# Side-chain replacements in a minibinder against a Larkinella NTF2 family protein

A leucine on a helix near the N-terminus of the target, a nuclear transport factor 2 (NTF2) family protein from Larkinella, marked the site: both helices of the starting 93-residue minibinder rested on it. All structures and binding outcomes described here were computed, and none was measured experimentally.

Target sequence: MKTTQIESLTDLTRKGTSIEFFSAYQERDIERMMALFDPNGEFWLMPLGPDPQGTIGELGRNFWTGVIGAFPDIDNTVDKVTADGDKIICNVALFGTQTADFAGITSKGLRFNSDHIFIFRFNEDDRITAVAIDWDHASFQHQLGA

Starting binder sequence: GLSREEQEYIRELLDKIAFYVDYIRKNDRLSDIFIEILIDVLENVIDEIEDADDDDDDEEERELLDEAEDMLDFFEDVLRERRRRRRRRRRRR

The predicted pose of the binder on its target:
């Protein structure tokens, strides 16, 4: 077929923004991570409940600061990036070594590697106004000795 | 040939992609999966321009094609070099 579908500029821009988040996370650069979001947007850790738990600017910042503090070598591999309406869905492996207590898990110096799904919702100005993150929390705890 | 509207859209798309050429040159940290997405977009742009070519003497279409081909070569070279470096590290035990 000679006719092919060219990626929309909107979808490409949003995919690039989503990738920038993970690039910033690899550098543990909390300010670069936070710059991509509307701070009043919704923050949802899906294994912890059926509803968003707070705002990106407060809960999101605190959560990622905690992760970076407890896993100072935190790193990721983005495996898939999919546009779906106003959302970008990223399949990402996160991994690191625990050096401090985190989320009620006593540090034993162990490593984790967990597949995560990040769902970024964008507004009409291509800013991220909601993030939902899913992972297997039981597996995460088990890998870390809990 | 491409319509004026199609040319303008492709121009905007290529300008967005050109940002990532500079990004890689500065820090070489852009993920392989996103580079593959950029390559797919460039291949589709090139195919669209070539499918619309009707021997018109359109300077803008030629410029768009040249830019897309140059950036495609750049991103393919980046991935090729990254894969070569990974193979060398695995062979060193």
């Amino acid at each position: 077929m000679k006719t092919t579908q060219i990626e929309s500029l909107t979808d490409l821009t949003r995919k690039g923004t989503s990738i920038e988040f993970f690039s910033a996370y690899q550098e543990r650069d909390i300010e670069r991570m936070m710059a991509l979001f509307d701070p009043n947007g919704e923050f949802w850790l899906m294994p912890l409940g059926p509803d968003p738990q707070g705002t990106i600017g407060e809960l999101g910042r605190n959560f990622w600061t905690g992760v970076i503090g407890a896993f100072p070598d935190i790193d990721n591999t983005v495996d898939k990036v999919t546009a779906d309406g106003d959302k970008i869905i990223c399949n990402v492996a996160l991994f690191g070594t625990q050096t401090a207590d985190f989320a009620g898990i006593t540090s034993k110096g162990l490593r984790f590697n967990s597949d995560h799904i990040f769902i970024f919702r964008f507004n009409e100005d291509d800013r991220i106004t909601a993030v939902a993150i899913d992972w297997d929390h039981a597996s995460f705890q088990h890998q870390l000795g809990a | 040939g491409l319509s004026r509207e199609e040319q303008e859209y492709i121009r905007e798309l290529l300008d967005k992609i050109a940002f990532y050429v500079d990004y890689i040159r500065k820090n070489d940290r852009l993920s392989d999966i996103f580079i593959e997405i950029l390559i797919d977009v460039l291949e589709n742009v090139i195919d669209e321009i070539e499918d619309a070519d009707d021997d018109d003497d359109d300077e803008e279409e030629r410029e768009l094609l040249d830019e897309a081909e140059d950036m495609l070569d750049f991103f393919e070279d980046v991935l090729r070099e990254r894969r070569r470096r990974r193979r060398r590290r695995r062979r060193r035990r």

That leucine, target L12, met I17 from binder helix 1 and F34 and L38 from binder helix 2. Helix 1 also covered target L9, while helix 2 extended to I6 in the target's N-terminal loop. Between the helices, binder R29 formed a salt bridge with target E27. Each mutant was compared with the baseline, the best design up to that point.

## Y23Q+E48V

Y23Q+E48V gave a predicted gain and became the baseline. In helix 1, Q23 gave up the tyrosine's hydrogen bond to target E20. In helix 2, where E48 had touched only target I6, V48 lay against K2, Q5 and I6. Binder G1, L2 and E6 also engaged target K2, although V41 and N44 loosened their contacts. Valine may have suited the nonpolar parts of this target loop better than glutamate, but neither replacement was tested alone.

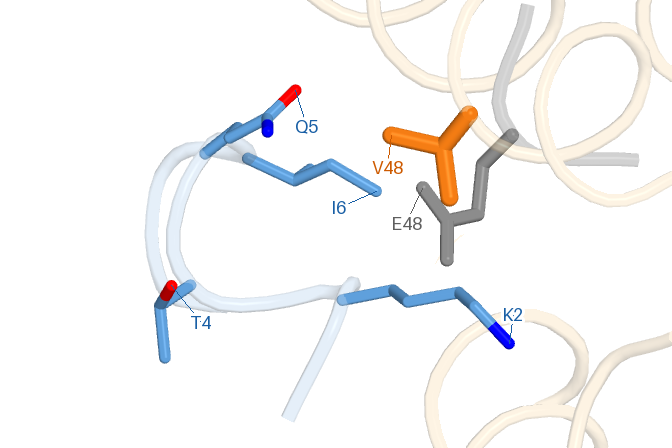
E48V, with the old side chain in gray, the new one in orange, and target K2, T4, Q5 and I6 in blue. Each close-up shows one of several predicted models, with close polar atoms joined by dashes; only those that persist from model to model count as bonds in the text.

## S31A

Computed binding went down with S31A, and the baseline stood. The serine, in the loop between the binder helices, had grazed target I19, whereas alanine made no lasting contact. Binder N27 gained a hydrogen bond to target S23, but the distant contacts of G1, L2 and E6 with target K2 disappeared. Removing the hydroxyl may have altered the loop and the seating of the binder.

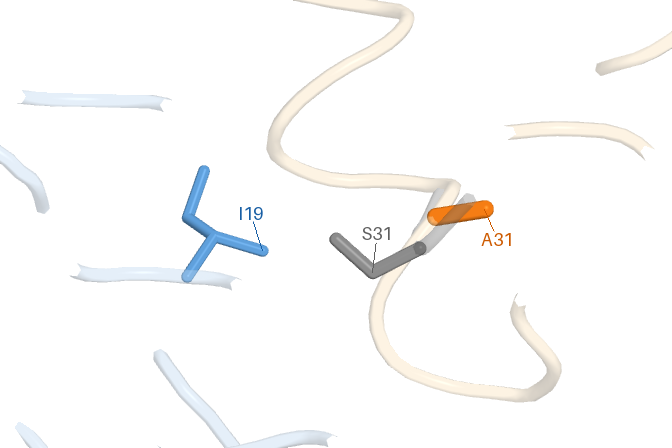
S31A beside target I19.

## N44D+D47E

The helix 2 pair N44D+D47E produced a predicted gain and was carried forward. N44 had only brushed target Q5 and I6, while D44 settled against I6. The longer E47 just reached target Q5, where D47 had lacked a stable partner. A closer fit to the target loop was a plausible cause, with the share of each replacement unknown.

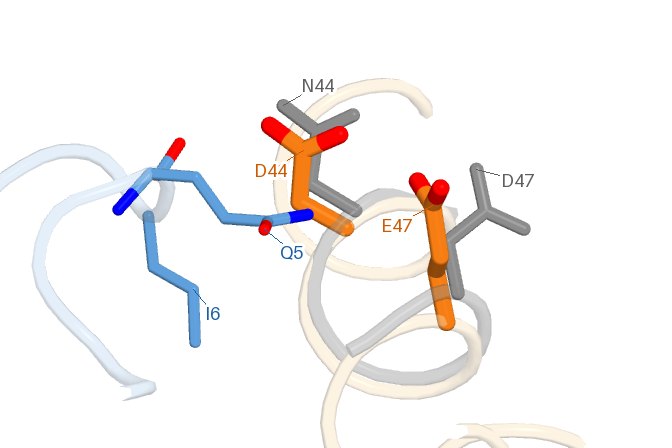
N44D+D47E with target Q5 and I6.

## G1W+Y9V+S31W+V45M

G1W+Y9V+S31W+V45M led to a predicted loss and was dropped. Neither tryptophan found a steady partner, and the backbone hydrogen bond from binder position 1 to target K2 was lost. In helix 1, V9 touched target Q5 and I6 but could not reproduce the tyrosine's hydrogen bonds to the backbone of target E7 and L9. In helix 2, M45 left target I6 and only skimmed Q5. The whole binder shifted, so no single replacement could be blamed.

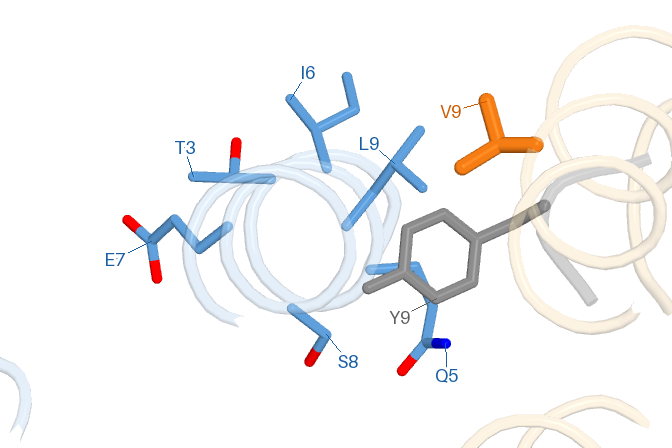
Y9V with target T3 and Q5 through L9.

## K16R+D40N

K16R+D40N left computed binding essentially unchanged and was not kept. In helix 1, R16 retained the lysine's contact with target L9 but lost T13. Position 40 in helix 2 had no persistent target contact as either residue, consistent with the neutral result.

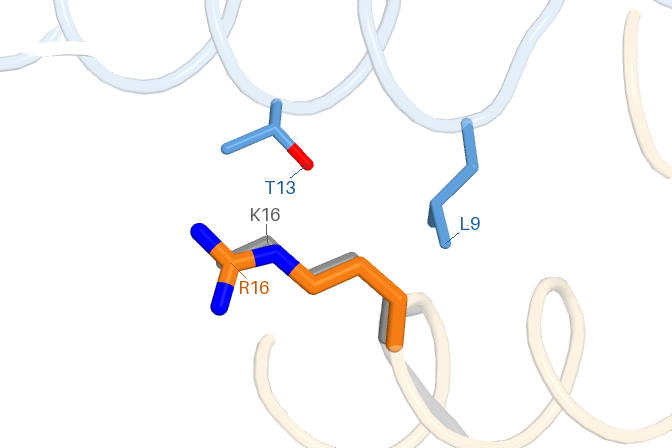
K16R next to target L9 and T13.

## S31M

With S31M, computed binding went up, and the mutant became the baseline. Where serine had scarcely reached target I19, methionine nestled among I19, F22, S23 and Q26 of the target helix and V78 of a strand. Binder E5 also picked up target M1. The long, flexible, nonpolar side chain probably filled a partly hydrophobic pocket that serine had left open.

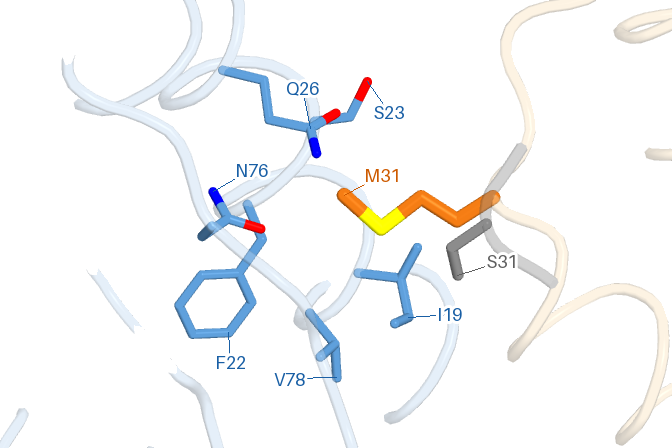
S31M among target I19, F22, S23, Q26, N76 and V78.

## G1S+M31P

A predicted loss followed G1S+M31P, so both replacements were discarded. Binder S1 preserved the backbone hydrogen bond to target K2, and D44 gained contact with target I6, but P31 kept only I19 of the methionine's partners. Proline's short reach and constrained backbone were the likelier cause, although the pair was not separated.

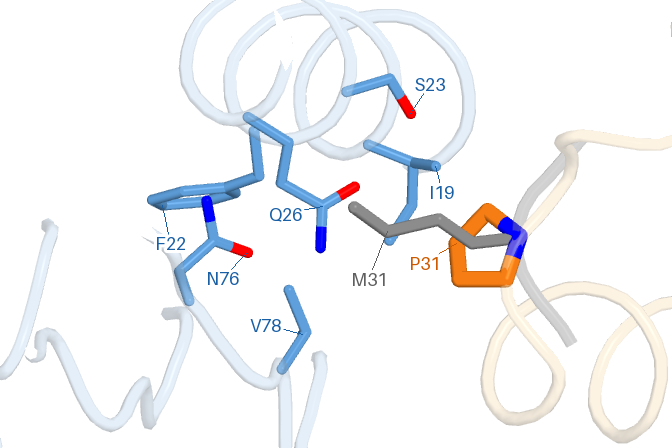
M31P with target I19, F22, S23, Q26, N76 and V78.

## E5D

E5D made no appreciable difference to computed binding, and the baseline kept E5. The shorter aspartate in helix 1 no longer reached target M1, suggesting that this contact at the tip of the target chain contributed little.

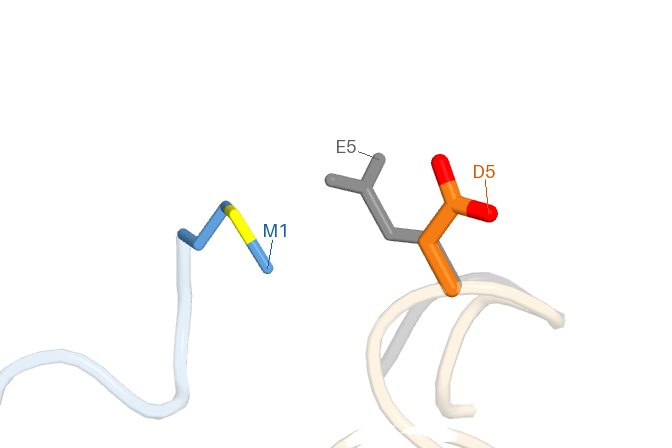
E5D near target M1.

## L2K

L2K caused a large predicted loss and was rejected. The leucine, in the binder's N-terminal loop, had lightly touched target K2, and the new lysine made no stable contact. Helix 1 lost its packing against target M1 and T3 while gaining some against I6, L9 and L12. Repulsion between the two lysines may have contributed, since the leucine's faint contact hardly explained so large an effect.

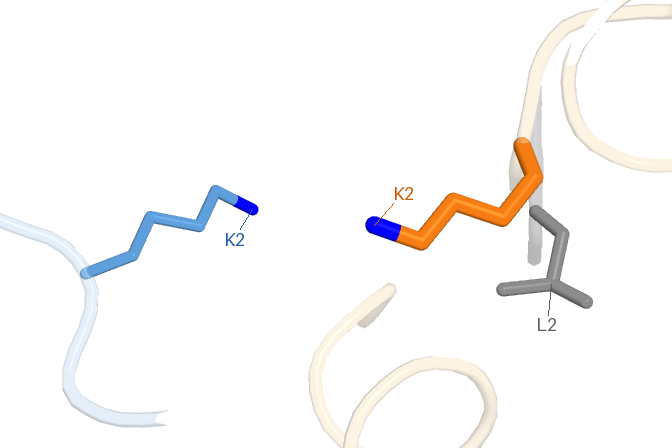
Binder replacement L2K beside the target's own K2.

## I10L+L13Q+R29P+D44M

Computed binding went down sharply for I10L+L13Q+R29P+D44M, which was set aside. In the baseline, binder I10 had met target T3, L13 had covered target L9, R29 had paired with target E27, and D44 had grazed target Q5 and I6. The mutant could not be placed reliably on the target, so its contacts were unknown. A polar group against L9, the removal of the salt bridge or a stiffened loop could each have played a part.

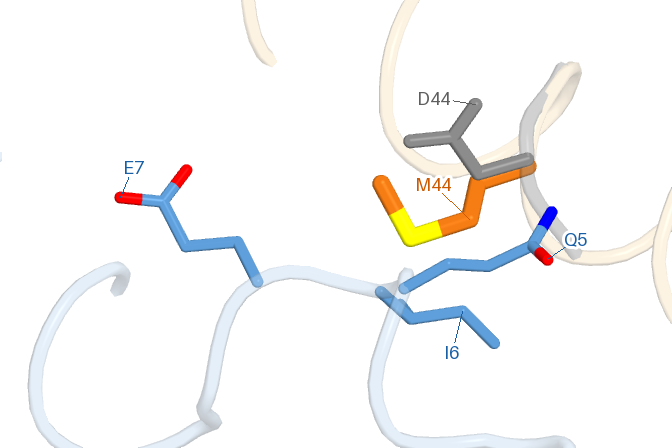
D44M, with the mutant laid onto the baseline's pose, near target Q5, I6 and E7.

## E6M

E6M was neutral for predicted binding and was not adopted. The helix 1 glutamate had lain against target M1, K2 and T3 and hydrogen-bonded to the K2 backbone. Methionine did none of this, and its neighbors also lost packing against M1 and T3. New contacts from binder I10 to target I6, and from D44 and E47 to target T4, may have compensated.

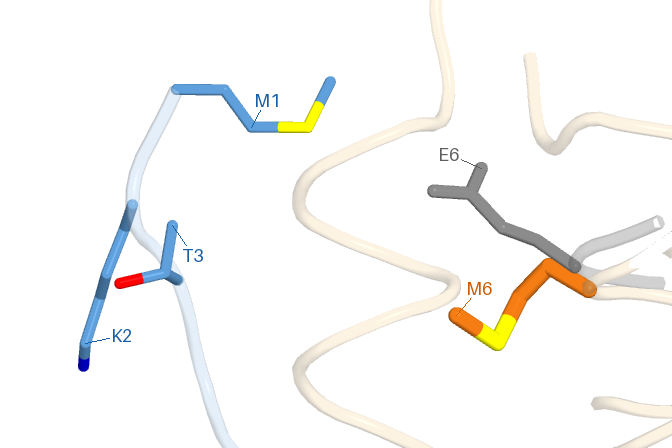
E6M with target M1, K2 and T3.

## E6R+F34H

Computed binding held roughly level with E6R+F34H, leaving the baseline in place. Binder R6 gave up target M1, K2 and T3 for a glancing contact with I6. In helix 2, H34 kept target G16 and I19 but lost L12 and K15. Added contacts, including binder I33 with target I19 and I10 with target I6, possibly offset these losses.

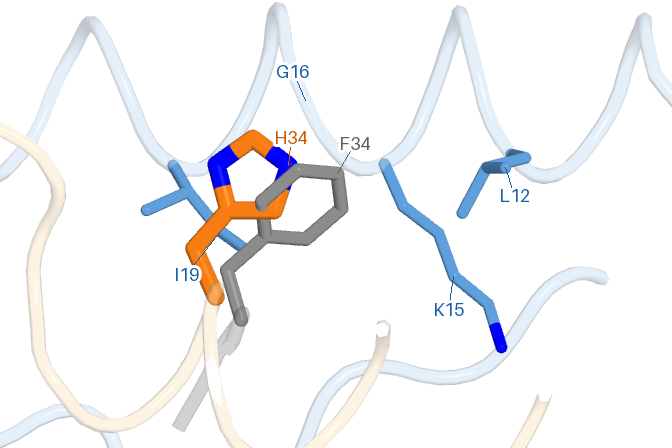
F34H against target L12, K15, G16 and I19.

## Y9E+V41T+V45I+D53M

Y9E+V41T+V45I+D53M yielded a predicted gain, and all four replacements entered the baseline. Binder E9 formed a hydrogen bond to target T3 in place of the tyrosine's bonds to the backbone of target E7 and L9. Like the valines before them, T41 skimmed target I6, E7 and L12, and I45 rested on I6, now joined by D44. Loop position 53 still had no regular partner. The new hydrogen bond or fuller burial of I6 could have explained the gain, but neither was isolated.

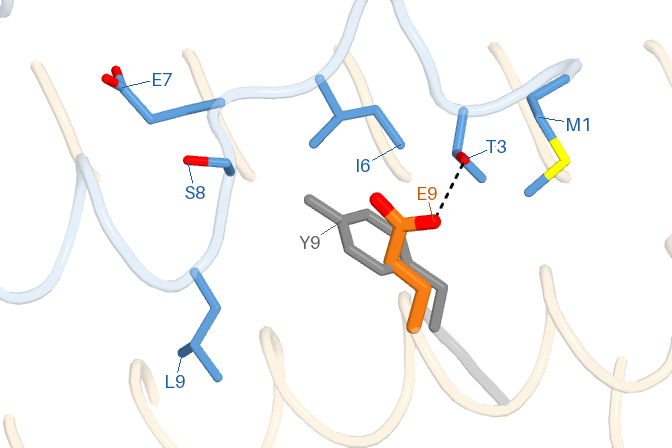
Y9E with target M1, T3 and I6 through L9.

## T41F+V48W

The helix 2 replacements T41F+V48W brought a large predicted loss and were not retained. F41 made fuller contact than threonine with target I6, E7 and L12, but W48 kept only I6, losing K2 and Q5. Binder G1, L2 and E5 also came away from target K2 and M1. The aromatic rings, singly or together, may have been too bulky for the target loop to lie close.

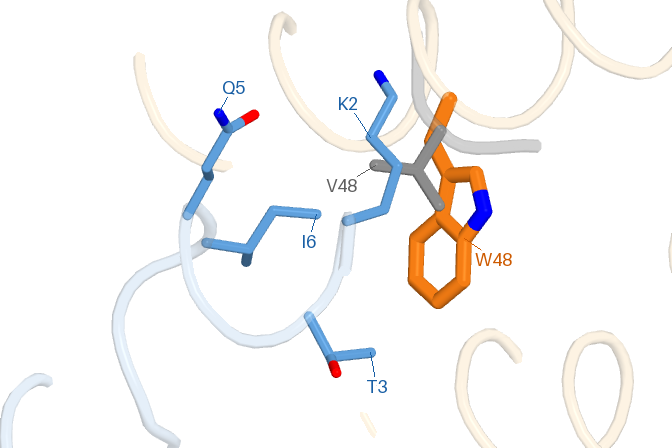
V48W with target K2, T3, Q5 and I6.

## F34W

F34W sent computed binding steeply down, and the baseline kept its phenylalanine. Tryptophan held target G16 and I19 but lost L12 and K15. Histidine had lost the same contacts in a neutral mutant, so size was the more likely problem. The larger ring may have tilted the binder, since helix 1 gained contacts with target S8 and L12 while the binder's N-terminal end released target M1 and K2.

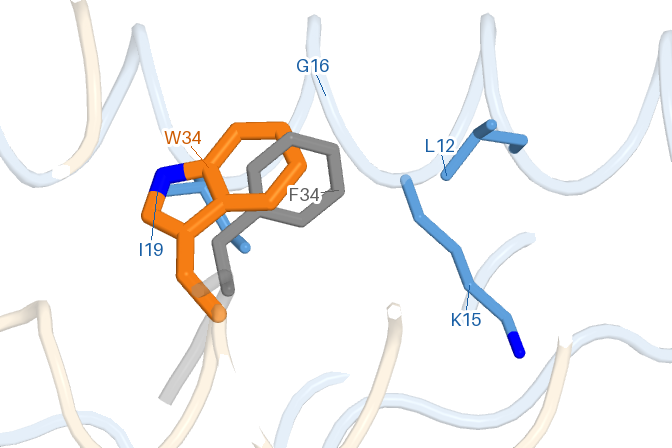
F34W against target L12, K15, G16 and I19.

## E9Y+M31A

E9Y+M31A resulted in a large predicted loss, and the baseline was retained. Binder Y9 traded the hydrogen bond to target T3 for packing there and a bond to the target L9 backbone. A31 vacated the pocket, only grazing target I19, and nearby binder I33 lost target D79 and K80. The result agreed with the other small residues tried at position 31, though E9Y may have contributed.

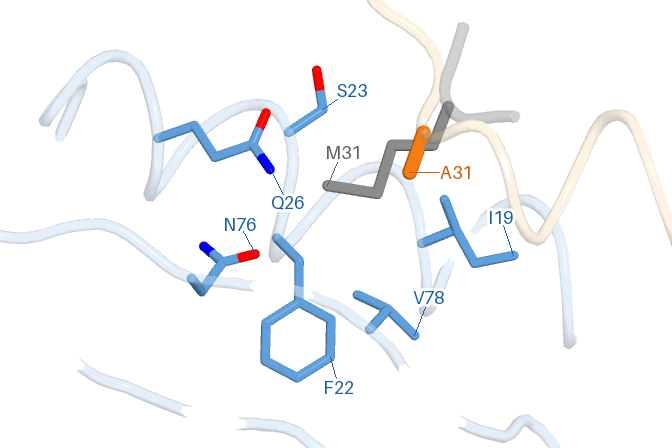
M31A with target I19, F22, S23, Q26, N76 and V78.

## The resulting design

The best design overall was the mutant that introduced Y9E+V41T+V45I+D53M, which also carried Y23Q+E48V, N44D+D47E and S31M. It showed a large predicted gain over the start, and its interface was modelled with confidence.

Final binder sequence: GLSREEQEEIRELLDKIAFYVDQIRKNDRLMDIFIEILIDTLEDIIEVIEDAMDDDDDEEERELLDEAEDMLDFFEDVLRERRRRRRRRRRRR

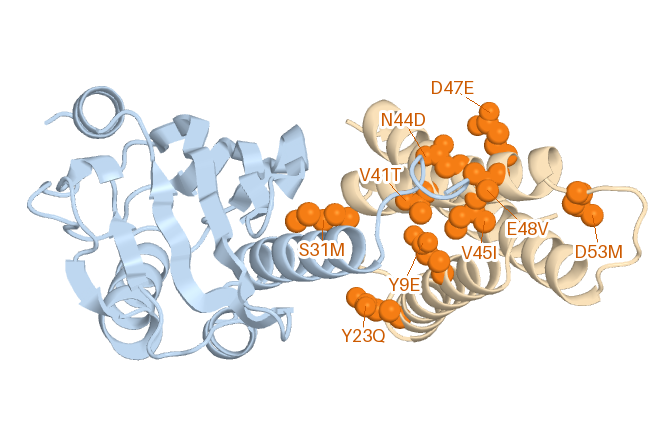
The whole final complex, with the target in pale blue, the binder in pale orange and side chains that differ from the start as orange spheres.

## What the target wanted from a binder

The predictions favored a nonpolar face along the target helix, with binder L13 on target L9 and binder I17, F34 and L38 around target L12, flanked by the salt bridge from binder R29 to target E27. The clearest preference was for a long, flexible, hydrophobic residue at binder position 31, where methionine reached target I19, F22 and V78. Mutants bearing alanine, proline or tryptophan there all lost computed binding.

Along the target's N-terminal loop, the favored designs used aliphatic residues at binder positions 45 and 48 against target I6, and leucine at position 2 beside target K2. Acidic residues at binder positions 9, 44 and 47 accompanied predicted gains but were introduced only in combination, while positions 5, 6, 16 and 40 tolerated the replacements tried. The predictions argued against lysine at binder position 2, tryptophan at 34, and paired bulky aromatics at 41 and 48.